Interface review of a nanobody against a DNA polymerase beta domain protein

The target is the DNA polymerase beta domain protein region from Geminocystaceae.

Target sequence: MSLINIDKIPQDKLEKICQKWLVKELALFGSILTNKFNENSDIDVLVTFDDSAMWSLFDIVRLKNELKNLFKQEVDLVEKSALSNPFIRYEIINNPQIIYESN

Starting nanobody, numbered sequentially rather than by an antibody scheme: EVQVVESGGGLVQPGGSLRLSCAASGFTLSFSYVDDGWYRQAPGNQHERVAIIQSSGATPYPDSVKGRFTISRDNAKNTGYLQMNSLKSEDTAVYYCATAFNDSYGKLYYYWGQGTQVTVSS

Folding the sequences together gives this model.
């Protein structure tokens, strides 16, 4: 069973966005990994940046909007290093679906 | 509810100066990190970031305005400022202030003002 339609994600565009923003890993989590996901759901995206990235919150907003345009659906972008709630952090990092990984 | 309103725009000659203000309300909500920024948009162009105060305290500027523009904040008045010196015709644009912050769950929020027009012309 496919939990998401990966074939609808333009992989060349995803790679270009991730390279532009120095993304080390991009992953999906939350409802998109379940049968409750639909076209009205926000897509929960977990991002890990290269250690050299020095992005502001406004830079993260711009990346979120680029991903929204790519996925054609609202995106909740979460940076792994910004998670301060240990309960939420544990749930998010234990079983994401990686959709981009730099070497 | 967070709201931001820009003011201080106007017509100025090349080489002149303006100080823009950004009045914010509702900003005292329990958020983990806050950045403040100034953006501009000229007709036919995309938004360009011209100044930001990052949560780290850093204030990076793009080369197009570095040395001429200075961002600052008065926390007691909940007001941000953009000091613009040595203005050039290419600085003509609508200027927007924006506030971005995330909560302890990592969810990002941001707000834009309505904009204030800056025109640099003889």
């Amino acid at each position: 069973m496919s939990l998401i339609n990966i074939d609808k994600i333009p992989q060349d565009k995803l790679e270009k966005i991730c390279q532009k923003w120095l993304v080390k890993e991009l992953a999906l989590f939350g409802s998109i990994l379940t049968n409750k996901f639909n076209e009205n759901s926000d897509i929960d995206v977990l991002v890990t940046f290269d250690d050299s990235a020095m992005w502001s919150l406004f830079d993260i907003v711009r990346l979120k909007n680029e991903l929204k345009n790519l996925f054609k659906q609202e995106v909740d972008l979460v940076e792994k290093s910004a998670l301060s709630n240990p309960f939420i952090r544990y749930e998010i990092i234990n079983n994401p679906q990686i959709i981009y990984e730099s070497n | 509810e967070v709201q931001v309103v820009e003011s201080g725009g106007g017509l100025v000659q090349p080489g002149g100066s303006l100080r823009l203000s950004c009045a914010a309300s509702g900003f005292t909500l329990s958020f983990s990190y806050v950045d403040d920024g100034w953006y501009r948009q000229a007709p036919g162009n995309q938004h360009e970031r011209v100044a930001i105060i990052q949560s780290s305290g850093a204030t990076p500027y793009p080369d197009s305005v570095k040395g001429r523009f200075t961002i600052s904040r008065d926390n007691a008045k909940n007001t941000g400022y953009l000091q613009m010196n040595s203005l050039k015709s290419e600085d003509t644009a609508v200027y927007y202030c924006a506030t971005a912050f995330n909560d302890s769950y990592g969810k990002l929020y941001y707000y834009w003002g309505q904009g204030t027009q800056v025109t640099v012309s003889s």

All structures here are modelled, and every effect on binding comes from a computed interface score rather than an experiment.

The first mutant carries Ala100→Trp in the binder's CDR3, where alanine rests against Leu57 and Phe58 of a target helix. It is inferior to the starting design by the score. No reliable binding pose emerges, which suggests that an indole ring is too large for the space a methyl group occupies. The starting design remains the running best.

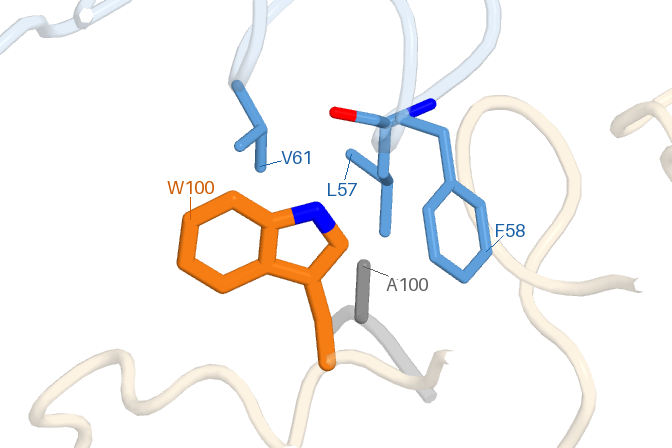
Ala100→Trp, laid onto the earlier pose near target Leu57, Phe58 and Val61, with the old side chain gray, the new one orange and target residues blue. The close-ups each come from a single predicted structure, whose polar contacts are dashed; the discussion ignores those that don't recur across predictions.

Asp36→Val replaces a CDR1 residue that only grazes target Phe58. Predicted affinity rises, and this mutant becomes the running best. Valine makes just as little contact, but elsewhere binder Lys107 gains a salt bridge to target Asp76, while binder Arg49 approaches the like charge of target Arg62. The benefit is probably indirect, perhaps through a change in how the nanobody sits.

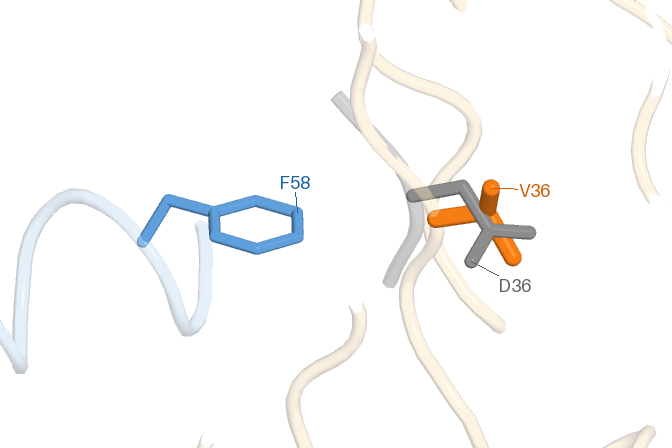
Asp36→Val beside target Phe58.

In CDR3, Gly106→Ile adds a branched side chain where glycine lightly brushes target Leu77, Val78, Glu79, Ala82 and Leu83. The change is predicted to be severely damaging, and the binder can no longer be placed with confidence. Glycine may be what lets the loop lie close to this strand and helix, through either its small size or its backbone freedom.

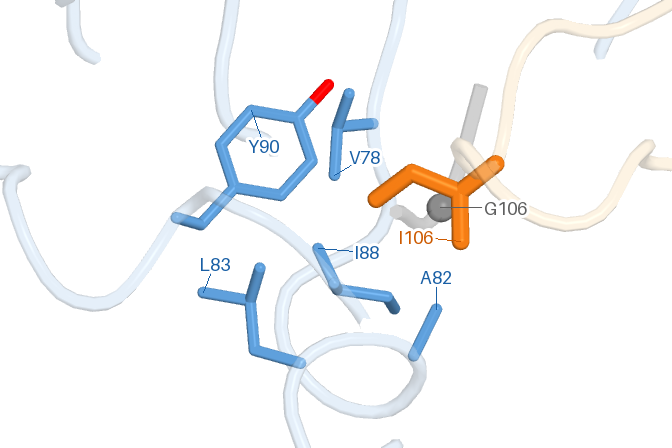
Gly106→Ile with target Val78, Ala82, Leu83, Ile88 and Tyr90.

Asp35→Arg + Tyr105→Ile alters two loops. Asp35 in CDR1 hydrogen-bonds to the backbone of target Leu57 and lies against Leu57 and Phe58, while Tyr105 in CDR3 contacts target Asn85 and Ile88. Predicted affinity falls steeply, and the pose is too uncertain to assign contacts. A long, positive arginine could be a poor substitute for a short hydrogen-bond acceptor, but this mutant does not separate the two changes.

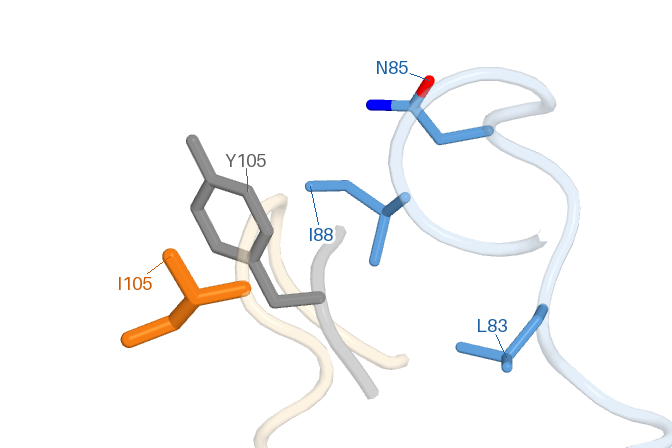
Tyr105→Ile with target Leu83, Asn85 and Ile88.

Gln54→Met changes a CDR2 residue that leans on target Ser56, just before the helix. The mutant is superior by the score and takes over as the running best. Methionine touches the same serine, so the contacts do not explain the gain, although a flexible, less polar side chain may cost less to shield from water.

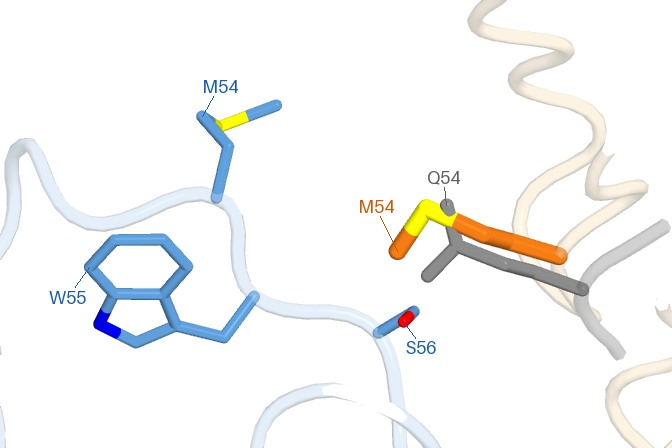
Binder Gln54→Met with the target's Met54, Trp55 and Ser56.

Ala98→Arg + Gly106→Leu enlarges two CDR3 residues: the alanine against target Phe58, and the glycine that skims target Leu77 to Glu79, Ala82 and Leu83. The pair is predicted to be strongly deleterious. The binder adopts a different pose, in which Arg98 forms a salt bridge with target Glu79 and Leu106 meets target Phe29, Val78 and Ile88. The original pose probably cannot accommodate one or both larger residues, and the new contacts do not compensate.

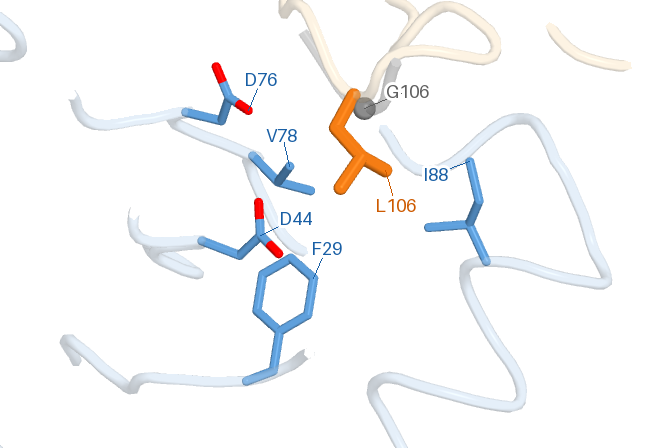
Gly106→Leu, with the old binder laid onto the new pose, near target Phe29, Val78 and Ile88.

Tyr105→Phe removes the hydroxyl from the CDR3 ring that lies on target Asn85 and Ile88. This is predicted to be neutral, and the running best keeps tyrosine. Phenylalanine retains the Ile88 contact and gives up Asn85, implying that neither the hydroxyl nor that polar neighbor contributes much.

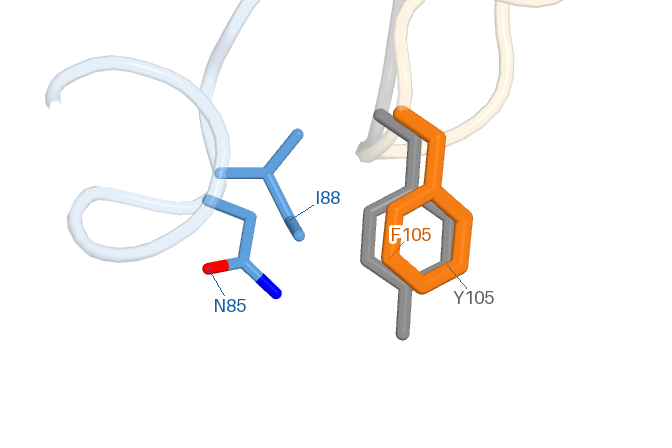
Tyr105→Phe beside target Asn85 and Ile88.

In Ile52→Tyr + Thr99→Trp, the CDR2 isoleucine sits against target Ser56 and Phe58, whereas the CDR3 threonine scarcely reaches Phe58. By the score, the mutant is far inferior to the running best. Both aromatic residues keep the same partners, so the contacts give no clear cause. Crowding at the interface or within the nanobody is plausible, and either change could be responsible.

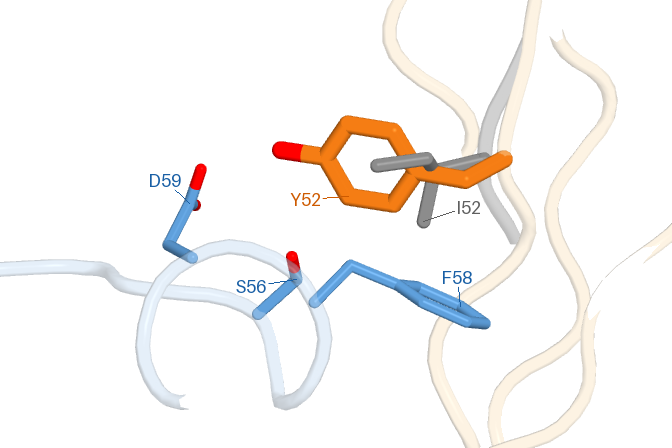
Ile52→Tyr with target Ser56, Phe58 and Asp59.

Leu108→Phe puts a ring in place of the CDR3 leucine nestled among target Leu57, Ile60 and Val61. Predicted affinity falls sharply, with no dependable pose. Both side chains are hydrophobic, so this patch on the helix appears to select for shape as well.

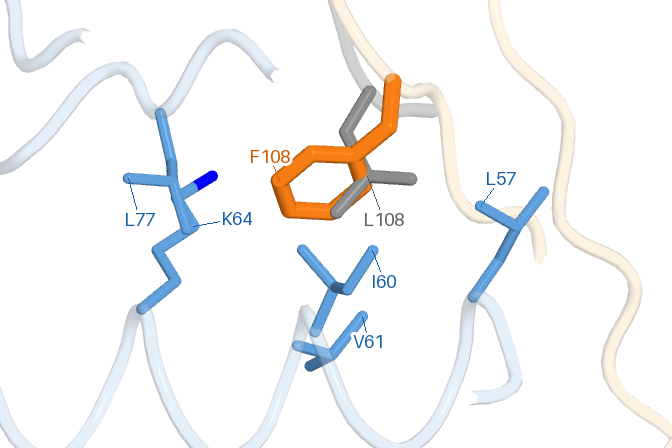
Leu108→Phe with target Leu57, Ile60, Val61, Lys64 and Leu77.

Binder Met54→Lys introduces a positive charge where the CDR2 methionine contacts target Ser56. The change is predicted to be deleterious, so methionine stays. Lysine keeps that contact and adds a hydrogen bond to the backbone of target Trp55. However, binder Ser104 loses its hydrogen bonding to target Ser84, and binder Tyr105 leaves target Asn85. The local gain may be outweighed by these losses or by the cost of partly burying a charge.

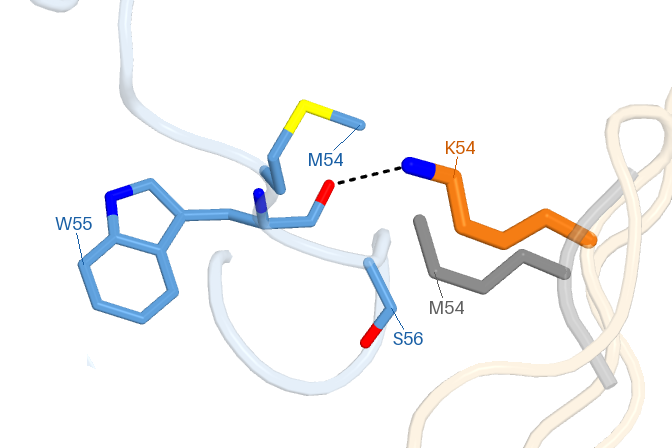
Binder Met54→Lys with the target's Met54, Trp55 and Ser56.

Asn102→Asp turns an amide into a carboxylate at a CDR3 position touching target Ala82. This mutant is inferior by the score. Aspartate contacts both Ala82 and Leu57 of the target, but also lies close to target Glu79. Because the side chain hardly changes shape, repulsion between the two acids is the likely reason.

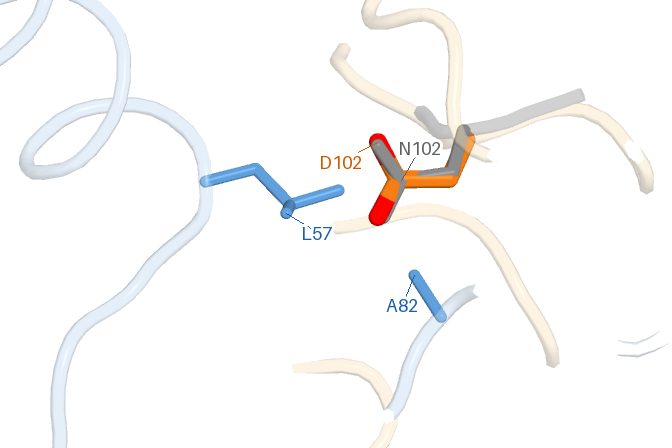
Asn102→Asp near target Leu57 and Ala82.

Tyr105→Leu exchanges the ring against target Asn85 and Ile88 for an aliphatic side chain. It is predicted to be tolerated, with no real gain, and is not carried forward. Leucine still reaches Ile88, although binder Ser104 loses its backbone hydrogen bonds to target Ser84 and Asn85. Neither those bonds nor an aromatic ring at 105 seems essential.

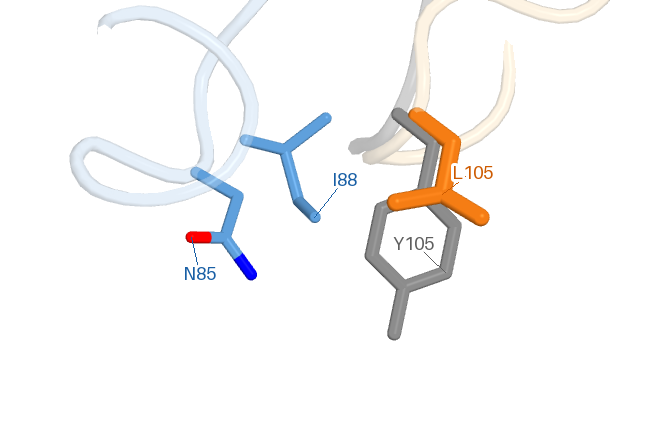
Tyr105→Leu beside target Asn85 and Ile88.

Asp35→Leu removes the CDR1 carboxylate that hydrogen-bonds to the target's Leu57 backbone and adjoins Leu57 and Phe58. The predicted effect is highly damaging, and no trustworthy pose is found. Despite the hydrophobic neighbors, this position may need a compact polar group, since backbone amides at the start of a helix often require an outside hydrogen-bond partner.

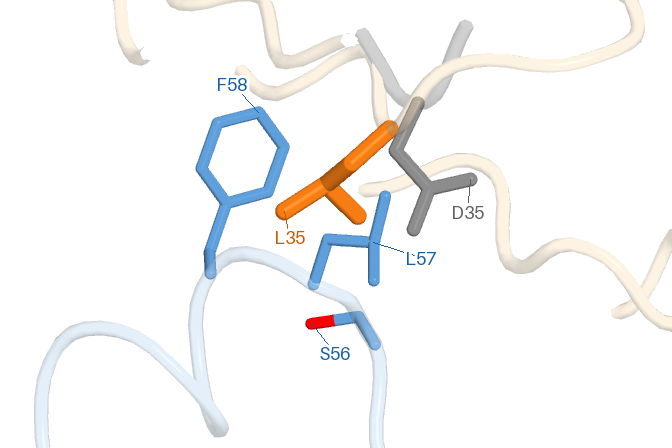
Asp35→Leu, laid onto the earlier pose, with target Ser56, Leu57 and Phe58.

Met54→Gln + Tyr110→Asp returns glutamine to the CDR2 position touching target Ser56 and replaces a CDR3 tyrosine resting on target Val61. The combination is predicted to be advantageous and becomes the running best, with Val36 retained. Asp110 keeps the Val61 contact and forms a salt bridge with target Lys64, while Gln54 only brushes Ser56. Binder Lys107 now presses against target Asp76, and binder Leu108 pairs its backbone with that of target Leu77.

In exchange, the binder loses the hydrogen bond from Asp35 to target Leu57, the contact from Ile52 to target Ser56 and the backbone bond from Ser104 to target Ser84. The new charge pair and closer engagement of the target strand plausibly account for the gain, though neither change is isolated here.

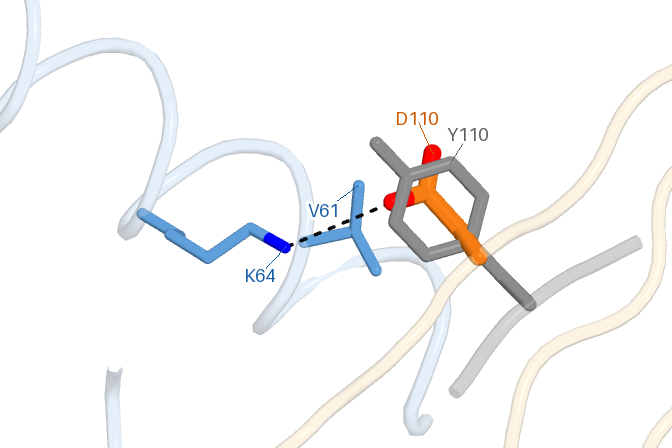
Tyr110→Asp with target Val61 and Lys64.

On this background, Leu108→Phe replaces a leucine that contacts target Leu57, Ile60 and Val61 and hydrogen-bonds through its backbone to target Lys64 and Leu77. The mutant is far inferior by the score. The ring keeps Leu57, Ile60 and the Lys64 bond, but leaves Val61 for target Leu77, Val78 and Glu79. The backbone pairing with Leu77 and the binder's Asp110 salt bridge both disappear, although binder Asp35 regains its hydrogen bond. The larger side chain probably pushes CDR3 out of position.

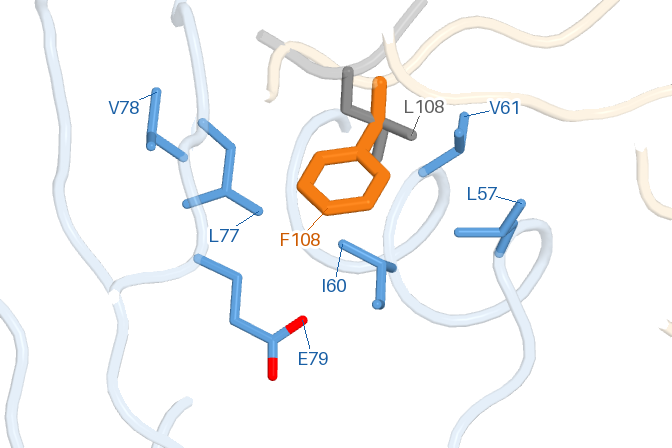
Leu108→Phe with target Leu57, Ile60, Val61, Leu77, Val78 and Glu79.

Leu108→Met substitutes an unbranched chain for the same leucine among target Leu57, Ile60 and Val61. Predicted affinity again falls a long way. Methionine touches only Ile60 and Val61, and both backbone hydrogen bonds are gone. Binder Asp110 loses its salt bridge and framework Tyr39 leaves target Phe58, while binder Asp35 recovers its hydrogen bond and Gln54 settles on target Ser56. Leucine's branched shape seems to hold the surrounding interactions in place.

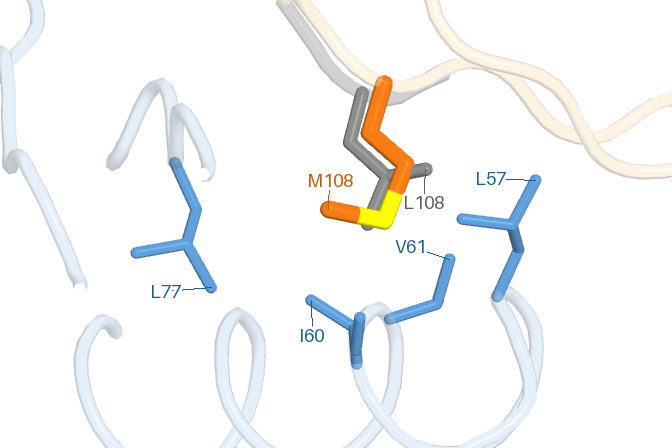
Leu108→Met with target Leu57, Ile60, Val61 and Leu77.

Asp110→His replaces the acid that touches target Val61 and pairs with target Lys64. This is predicted to be strongly deleterious. Histidine preserves the Val61 contact, but the salt bridge is lost, along with the backbone bond between binder Leu108 and target Leu77. As a single change, it supports the inference that a negative charge here helps secure CDR3.

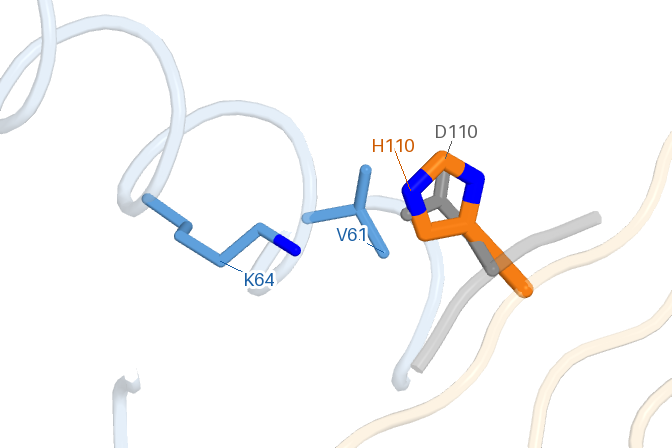
Asp110→His with target Val61 and Lys64.

Gly37→Phe adds a ring at a CDR1 position in marginal contact with target Phe58. Predicted affinity falls, so glycine is kept. The ring reaches target Leu57 and Phe58, binder Arg49 also meets Phe58, and binder Ser104 and Gly106 gain backbone bonds to target Ser84 and Glu79, respectively. Yet binder Asp35 and Ile52 lose contact with Phe58, and Arg49 loses a salt bridge to target Asp59. The added bulk appears to displace more useful interactions than it creates.

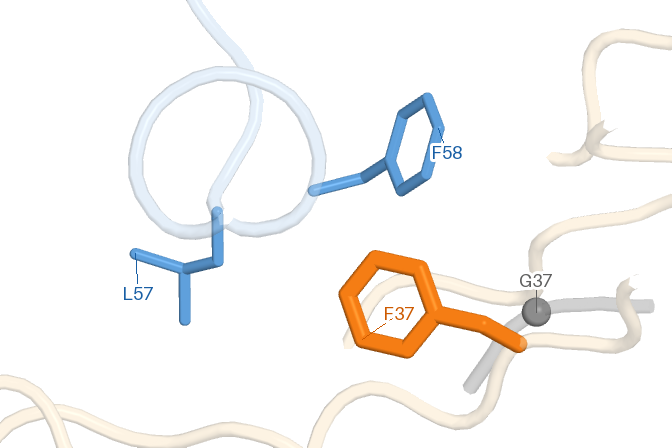
Gly37→Phe beside target Leu57 and Phe58.

Ser104→His changes a CDR3 residue that, in the running best, only skims target Ser84 and Asn85. The change is predicted to be beneficial and is kept. Histidine makes just a glancing contact with target Ile88, which leaves the improvement unexplained.

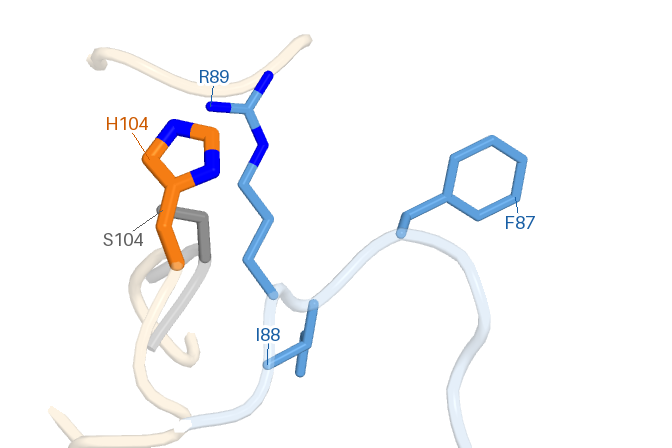
Ser104→His with target Phe87, Ile88 and Arg89.

The best design overall carries Asp36→Val + Ser104→His + Tyr110→Asp. It is far superior to the starting design by the score, and its interface is predicted with confidence.

Final sequence: EVQVVESGGGLVQPGGSLRLSCAASGFTLSFSYVDVGWYRQAPGNQHERVAIIQSSGATPYPDSVKGRFTISRDNAKNTGYLQMNSLKSEDTAVYYCATAFNDHYGKLYDYWGQGTQVTVSS

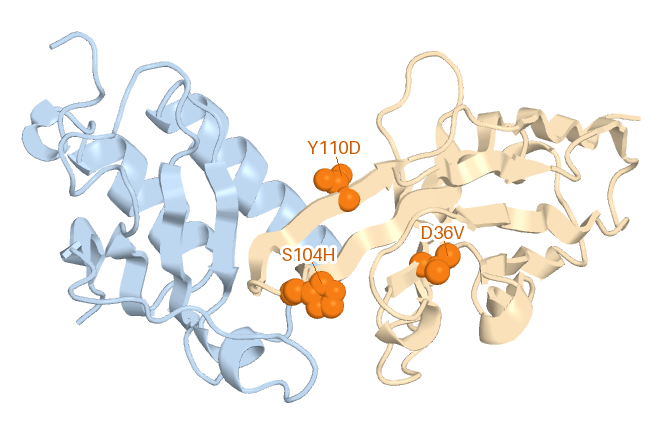
The final complex, with the target pale blue, the binder pale orange and the side chains that differ from the start as orange spheres.

The predictions favor a binder that fits closely around the hydrophobic face of the target helix. Leucine at binder position 108 covers target Leu57, Ile60 and Val61 while its backbone bonds to Lys64 and Leu77, and both phenylalanine and methionine fare much worse. Binder Asp35, Ile52, Ala98 and Ala100 surround target Phe58. Aspartate is preferred to leucine at 35, even though its hydrogen bond is absent from the final model.

Around this core, the predictions favor complementary charges: binder Asp110 with target Lys64, binder Lys107 with target Asp44 and Asp76, and framework Arg49 with target Asp59, alongside a hydrogen bond to Ser56. The binder's Val36 and His104 are favored despite little direct contact, and position 105 accepts tyrosine, phenylalanine or leucine. The changes to avoid, by the same predictions, are bulky replacements for binder Gly37, Ala100 and Gly106, lysine at 54, and an acid at 102 near target Glu79.